A nanobody against a Shimia tyrosine phosphatase family protein, reviewed change by change

The target is a protein-tyrosine phosphatase family protein from an unclassified Shimia species, and the binder is a nanobody; both chains are numbered sequentially from their first residue, so the nanobody numbers follow no antibody scheme.

Target sequence: MTQEFKIYPCAVSDGQLALSPAPGAARPLAEALEAISNWGAQHVVSLTEESEMMALGMQSLGDGLTRLGIHWIHVPIADFDIPNAAQTERWAVIEAQLLQALKAGERVLVHCRGGCGRSGMMVLKLMMAVGEAPEGALARLRAIRRCAVETDAQMSWATGGLIQTV

Starting nanobody: QVQLVESGGGLVQAGGSLRLSCAASGFTVSAENMYWYRQAPGKEREWVAAIGAFRGRKEYADSVKGRFTISRDNAKNTVYLQMNSLKPEDTAVYYCYVAGGDEYWGQGTQVTVSA

The predicted pose of the binder on its target:
Amino acid sequence: MTQEFKIYPCAVSDGQLALSPAPGAARPLAEALEAISNWGAQHVVSLTEESEMMALGMQSLGDGLTRLGIHWIHVPIADFDIPNAAQTERWAVIEAQLLQALKAGERVLVHCRGGCGRSGMMVLKLMMAVGEAPEGALARLRAIRRCAVETDAQMSWATGGLIQTV
Amino acid sequence: QVQLVESGGGLVQAGGSLRLSCAASGFTVSAENMYWYRQAPGKEREWVAAIGAFRGRKEYADSVKGRFTISRDNAKNTVYLQMNSLKPEDTAVYYCYVAGGDEYWGQGTQVTVSA
Repeated sequence: MTQEFKIYPCAVSDGQLALSPAPGAARPLAEALEAISNWGAQHVVSLTEESEMMALGMQSLGDGLTRLGIHWIHVPIADFDIPNAAQTERWAVIEAQLLQALKAGERVLVHCRGGCGRSGMMVLKLMMAVGEAPEGALARLRAIRRCAVETDAQMSWATGGLIQTV
Repeated sequence: QVQLVESGGGLVQAGGSLRLSCAASGFTVSAENMYWYRQAPGKEREWVAAIGAFRGRKEYADSVKGRFTISRDNAKNTVYLQMNSLKPEDTAVYYCYVAGGDEYWGQGTQVTVSA
């Protein structure tokens, strides 16, 4: 693989909402942390499961973000899956916080392993939560990261079934 | 250098089968999520199937579930798409895809399903 760590931002509300692959998977974690800090993230949401983070050498991501003054939120979701009922309840609280952050002009990074399915699902959910129309939000997101939202289940969860799979 | 090379496309009658291959170089296919996409004329590329890194969890678009099977051969560093019960609406260019830090696409292989 090309060994770059890229952040894929889009303007949402008054702030920036971005997706990325797992920090530290392709490049040393310190380089990914520097890129996140230089981009100006105030909040980072990690969707990778703890076992994934261990396998990818990301065990110190949360501590590294905290030392940089960046709020770390860990919502582990299995690859290719949607949040379960407990995760969905927890997300409602987190979503409210992130919407306020975006209204305040803050920058939010959401990552999973690849920056595609899980990240795309949660980013699309946030875009709709600020009031963007589903099909326009998806088109805009996929113009930035083509693989955003992988499975039909992820699409249905993010949109409340408002985008019909074709 | 990452390279993806698709093969196995062609013309087939409705109800027929094809197997597509994606030979990968520059990385290990079992260490990455690997994808098949397709693009019909005048349409956007759409996701078809994925096989997950490591344990190889397989996922499919609803339109192909039960008809298509993704798989990989780690010794050959190759991903496959077995397409059965083909329909005219499956006509498209099929692309292999991997997303790490950057996005990599193959050149694509044409699949044409005649009525």

Structures and outcomes alike are computed, not measured: the effect of each change is inferred from how a structure prediction model rates the interface.

The first variant carries three mutations: glutamate in place of Ala53 and tryptophan in place of Phe54, both in CDR2, and asparagine in place of Gly101 in CDR3. In the starting nanobody, Ala53 only grazes the target's Arg113, Phe54 lies against that same arginine, and Gly101 offers a backbone hydrogen bond to the target's Tyr8. Predicted binding is improved, and this variant becomes the running best. Glu53 now forms a salt bridge with Arg113. Trp54 reaches further than phenylalanine did, covering Ser51, Glu52 and Ala55 as well as Arg113. Asn101 keeps the backbone bond to Tyr8, while its side chain hydrogen-bonds to the backbone of the target's Gln3 and Glu4. A likely reason is that each new side chain adds contact where the old one offered little, though the three arrive together and cannot be ranked.

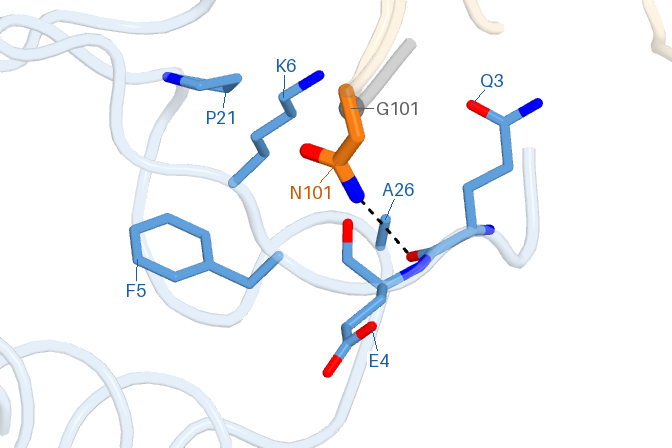
Asparagine in place of the binder's Gly101, with the old side chain in gray, the new one in orange and target residues including Gln3, Glu4 and Phe5 in blue. Here and below, any dashes link polar atoms that lie close in one sampled model; the discussion ignores those that don't recur across predictions.

Next, leucine replaces Glu32 in CDR1. The glutamate has only a marginal contact with the target's Met1. Predicted binding is unchanged, so the running best stays as it is. Leu32 makes no steady contact of its own, and backbone hydrogen bonds from the binder's Arg45 and Ala99 to the target's Arg146 and Arg145 drop out of the model. The flat result probably reflects how little the side chain at 32 contributes in either form.

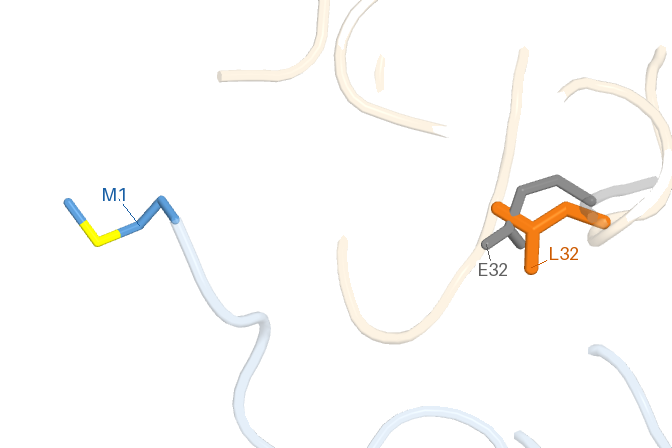
Leucine in place of the binder's Glu32, shown near the target's Met1.

The following variant puts lysine in place of Trp54, the CDR2 residue that lies over the target's Ser51, Glu52, Ala55 and Arg113. The predicted effect is strongly negative, and the mutation is dropped. The model no longer places the nanobody with confidence, so no new contacts can be read. Lysine gives up the broad aromatic surface and brings a positive charge close to Arg113, which may explain the loss, even with Glu52 nearby.

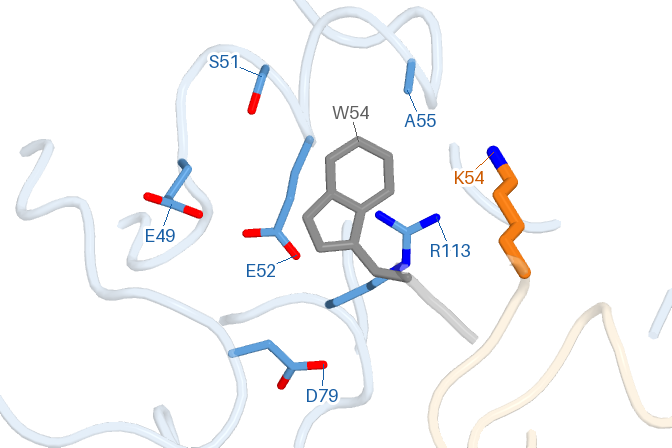
Lysine in place of the binder's Trp54, laid onto the earlier design's pose, with the target's Ser51, Glu52, Ala55 and Arg113 among the residues drawn.

Serine in place of Thr28, in CDR1, is a small change at a position with no steady target contact. Predicted binding is unchanged, and the running best keeps its threonine. Ser28 touches nothing either. The backbone hydrogen bond from Ala99 to Arg145 disappears, without visible cost. Two small polar side chains away from the interface would be expected to behave alike.

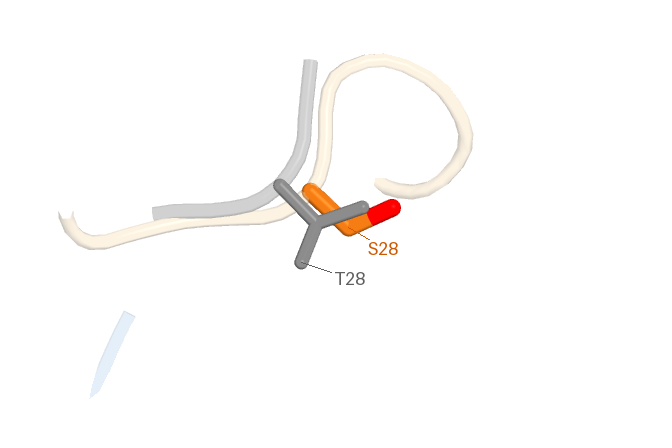
Serine in place of the binder's Thr28, with no target residue close enough to be drawn.

Another variant combines phenylalanine in place of Trp54, phenylalanine in place of Gly100 and glycine in place of Asn101. Before the change, Trp54 covers the helical residues Ser51, Glu52 and Ala55 along with Arg113; Gly100 gives a backbone hydrogen bond to Arg145; and Asn101 holds the target's Gln3 and Glu4. Predicted binding is greatly reduced, and the running best stands. With no trustworthy pose, the new residues' contacts are unknown. Two of the mutations restore starting residues, while Phe100 puts a bulky ring where there was no side chain; the variant cannot show which change does the harm.

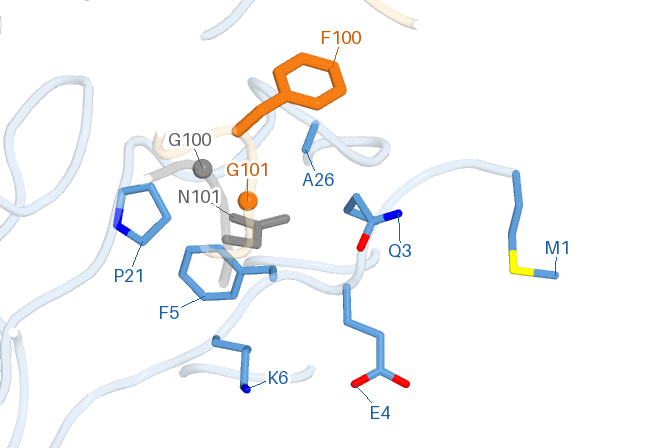
Glycine in place of the binder's Asn101 and phenylalanine in place of its Gly100, near target residues including Gln3, Glu4 and Phe5.

Serine in place of Thr28 returns, now joined by phenylalanine in place of Tyr97 and tryptophan in place of Tyr104, both in CDR3. Thr28 still touches nothing, Tyr97 lies against the target's Cys147, and Tyr104 sits against Met1. Predicted binding is greatly improved, and all three mutations carry forward in a new running best. Phe97 keeps its place on Cys147, and Trp104 now rests on Gln3. Elsewhere, the side chain of Glu103 gains a hydrogen bond to the backbone of Cys147, and Asn33 bonds to the target's Asp79. Since the serine alone changed nothing in the earlier background, the gain more likely comes from the aromatic changes, but they are not separated here.

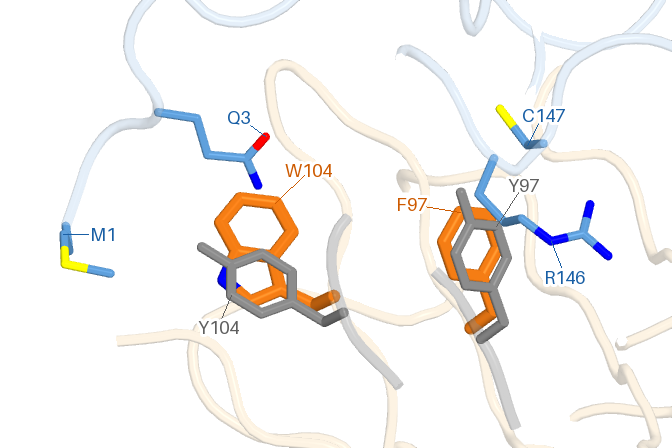
Tryptophan in place of the binder's Tyr104 and phenylalanine in place of its Tyr97, with the target's Met1, Gln3, Arg146 and Cys147.

The next variant places tryptophan for Tyr35 in CDR1, glycine for Arg57 and aspartate for Glu59, the latter two in CDR2. Tyr35 hydrogen-bonds to the target's Glu150 and packs against it. Arg57 forms a salt bridge with Asp81, bonds to the backbone of Asp79 and lies on Phe80, which Glu59 also touches. The predicted effect is strongly negative, and none of the three is kept. The modelled complex is too uncertain to show what replaces these contacts. Glycine cannot supply arginine's charge, which is a plausible part of the loss, but the other two changes may matter as well.

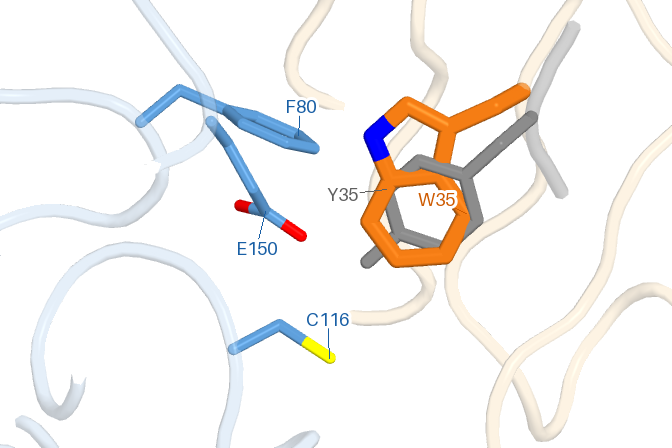
Tryptophan in place of the binder's Tyr35, with the target's Phe80, Cys116 and Glu150.

Three CDR3 residues then change together: leucine for Phe97, alanine for Asn101 and aspartate for Glu103. Phe97 covers Cys147. Asn101 reaches the backbone of Gln3 and Glu4 and also contacts Phe5. Glu103 pairs with Arg145, rests on Arg146 and hydrogen-bonds to the backbone of Arg146 and Cys147. Predicted binding is greatly reduced, leaving the running best in place, and no dependable pose remains. Alanine lacks the polar group that asparagine uses, and aspartate is shorter than glutamate; either could contribute, as could the loss of the aromatic ring.

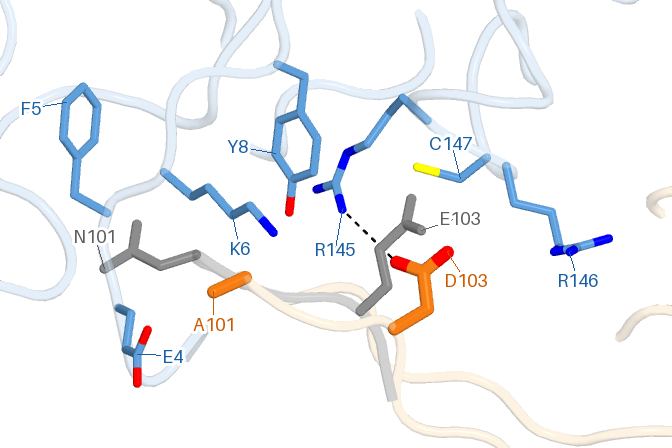
Alanine in place of the binder's Asn101 and aspartate in place of its Glu103, near target residues including Glu4, Arg145, Arg146 and Cys147.

Phenylalanine in place of Asp102 tests a single CDR3 position, where the aspartate forms a salt bridge with the target's Lys6. The predicted effect is strongly negative, and Asp102 is retained. The model gives no reliable placement for Phe102. An uncharged ring cannot pair with lysine, and that is the likeliest reason.

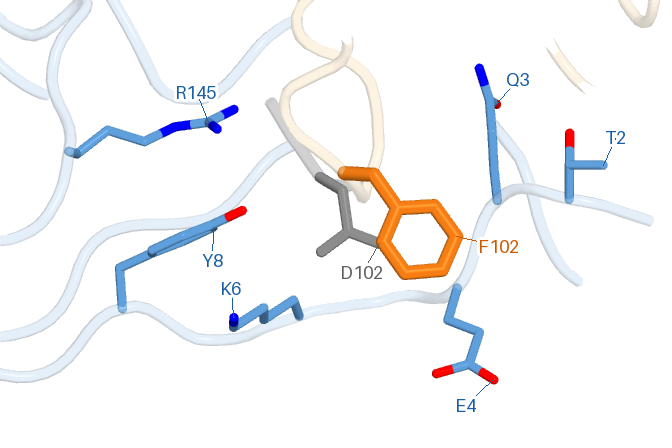
Phenylalanine in place of the binder's Asp102, with the target's Lys6, Gln3, Glu4 and Arg145 among the residues drawn.

Valine in place of Ala99 is also made alone. This CDR3 alanine sits beside the target's Gly114, Cys116, Arg145 and Cys147, in only light contact. Predicted binding is greatly reduced, and the alanine stays. Val99 does pack on Cys116, while Arg57 loses its hydrogen bond to the backbone of Asp79. The added contact evidently does not compensate; perhaps the site has little room for extra bulk.

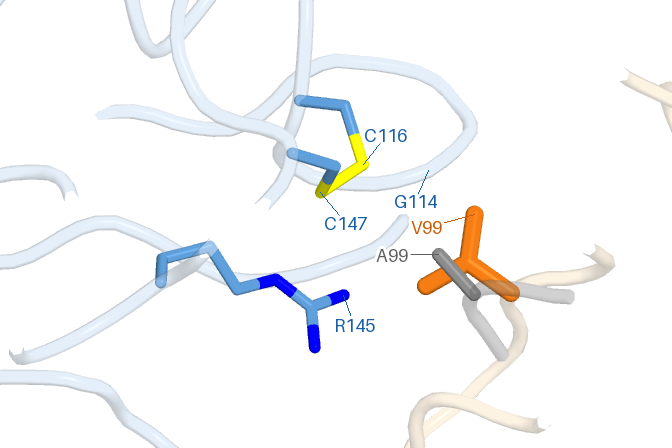
Valine in place of the binder's Ala99, with the target's Gly114, Cys116, Arg145 and Cys147.

The next combination is phenylalanine for Trp54, tyrosine for Phe97 and alanine for Asn101. In the running best, Trp54 covers Ser51, Glu52 and Ala55, Phe97 lies on Cys147, and Asn101 grips the target's N-terminal stretch at Gln3 and Glu4. Again the predicted effect is strongly negative, with no change to the running best and no pose firm enough to interpret. The set trims the CDR2 aromatic, adds a hydroxyl at 97 and removes the polar group at 101, so the blame cannot be assigned.

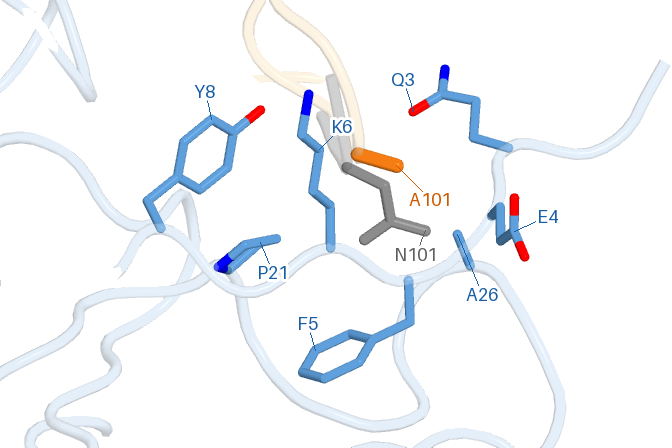
Alanine in place of the binder's Asn101, laid onto the earlier design's pose, near target residues including Gln3, Glu4 and Tyr8.

Glycine in place of Trp54 isolates that CDR2 position, where tryptophan sits on Ser51, Glu52 and Ala55. Predicted binding is greatly reduced, and the tryptophan remains. Gly54 makes no steady contact. The binder's Trp47 picks up the target's Val166, but Arg57 loses its packing on Phe80 and Asp62 its packing on Asp152. The simplest inference is that glycine has no side chain to cover the helical surface.

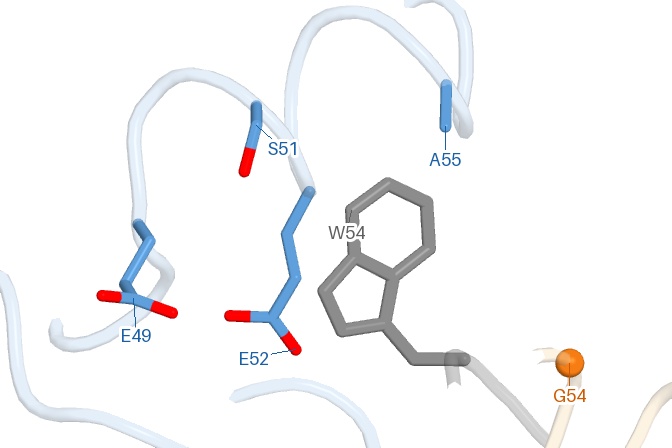
Glycine in place of the binder's Trp54, with the target's Glu49, Ser51, Glu52 and Ala55.

Arginine now replaces Tyr35 in CDR1, on its own. The tyrosine hydrogen-bonds to Glu150 and packs against it. Predicted binding is greatly improved, and Arg35 joins the running best. It forms a salt bridge with Glu150 and also packs on Cys116. Opposite charges probably suit this spot better than tyrosine's neutral hydroxyl.

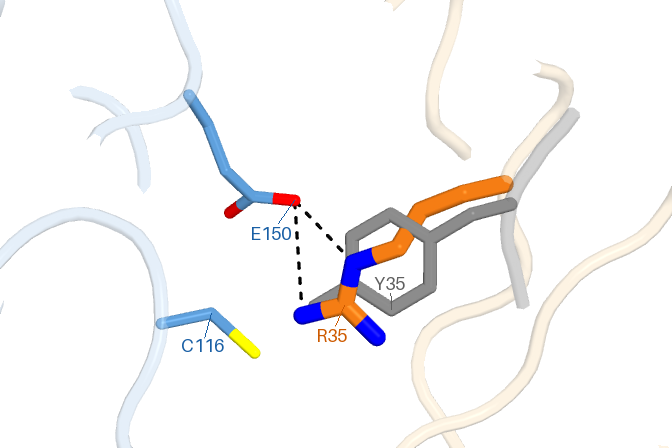
Arginine in place of the binder's Tyr35, with the target's Cys116 and Glu150.

A further variant joins alanine for Glu53, serine for Phe97 and histidine for Glu103. Glu53 holds its salt bridge with Arg113, Phe97 covers Cys147, and Glu103 lies on Arg145 and Arg146 while bonding to the backbone of Arg146 and Cys147. The predicted effect is strongly negative; the running best is untouched, and the model loses confidence in the pose. Two acidic side chains facing arginines disappear along with an aromatic ring, a plausible joint cause that leaves the individual shares unknown.

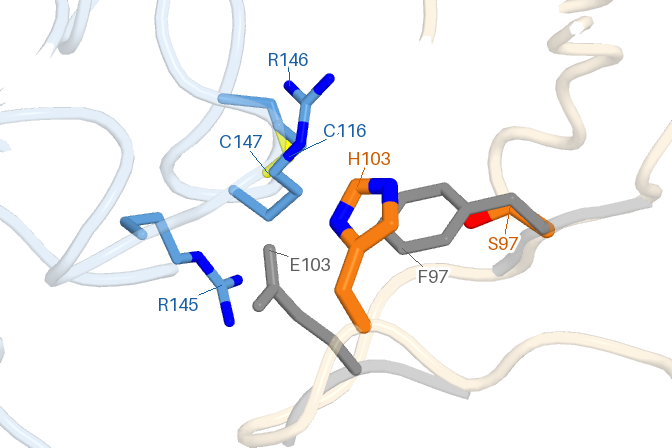
Histidine in place of the binder's Glu103 and serine in place of its Phe97, laid onto the earlier design's pose, with the target's Cys116, Arg145, Arg146 and Cys147.

Valine in place of Ala50, alanine in place of Val98 and leucine in place of Ala99 are made together. Ala50, in CDR2, touches Phe80; Val98, in CDR3, rests on Met1; Ala99 again has only light contacts. Predicted binding is greatly reduced, and the running best is kept. Val50 still meets Phe80, Ala98 loses Met1, and Leu99 packs on Gln3 and Cys147. The whole pose shifts, and the hydrogen bond from Asn33 to Asp79 is lost. Extra bulk at 99 may be involved, as with valine there, but this combination does not prove it.

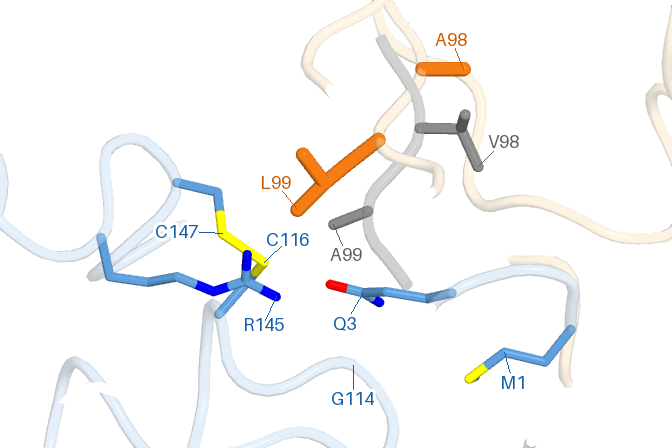
Leucine in place of the binder's Ala99 and alanine in place of its Val98, with the target's Met1, Gln3, Cys116 and Cys147 among the residues drawn.

The best design overall is therefore the variant with Arg35, which also carries Ser28, Glu53, Trp54, Phe97, Asn101 and Trp104. Its predicted binding is far better than that of the starting nanobody.

Final nanobody: QVQLVESGGGLVQAGGSLRLSCAASGFSVSAENMRWYRQAPGKEREWVAAIGEWRGRKEYADSVKGRFTISRDNAKNTVYLQMNSLKPEDTAVYYCFVAGNDEWWGQGTQVTVSA

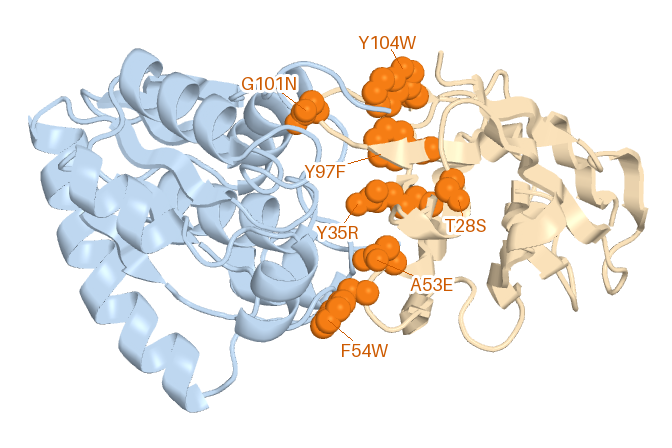
The whole final complex, with the target in pale blue, the binder in pale orange and the side chains that differ from the start as orange spheres.

For this target, the predictions favor a binder that matches charge at several points and fills the surface between them. The clearest single-position lessons are an arginine at 35 to meet Glu150, a tryptophan at 54 to cover Ser51, Glu52 and Ala55, an aspartate at 102 to pair with Lys6, and a small alanine at 99. Lysine or glycine at 54, phenylalanine at 102 and valine at 99 are each predicted to be costly alone. Other preferences rest on combined changes and deserve more caution: an acidic residue at 53 for Arg113, arginine at 57 for Asp81, phenylalanine at 97 against Cys147, asparagine at 101 for the backbone of Gln3 and Glu4, glutamate at 103 for the Arg145 and Arg146 region, and tryptophan at 104 beside Met1 and Gln3. Positions 28 and 32 look permissive, at least for the single changes tried. The predictions advise against trading a charged partner for a neutral side chain at 102, or adding bulk at 99 merely to gain a contact.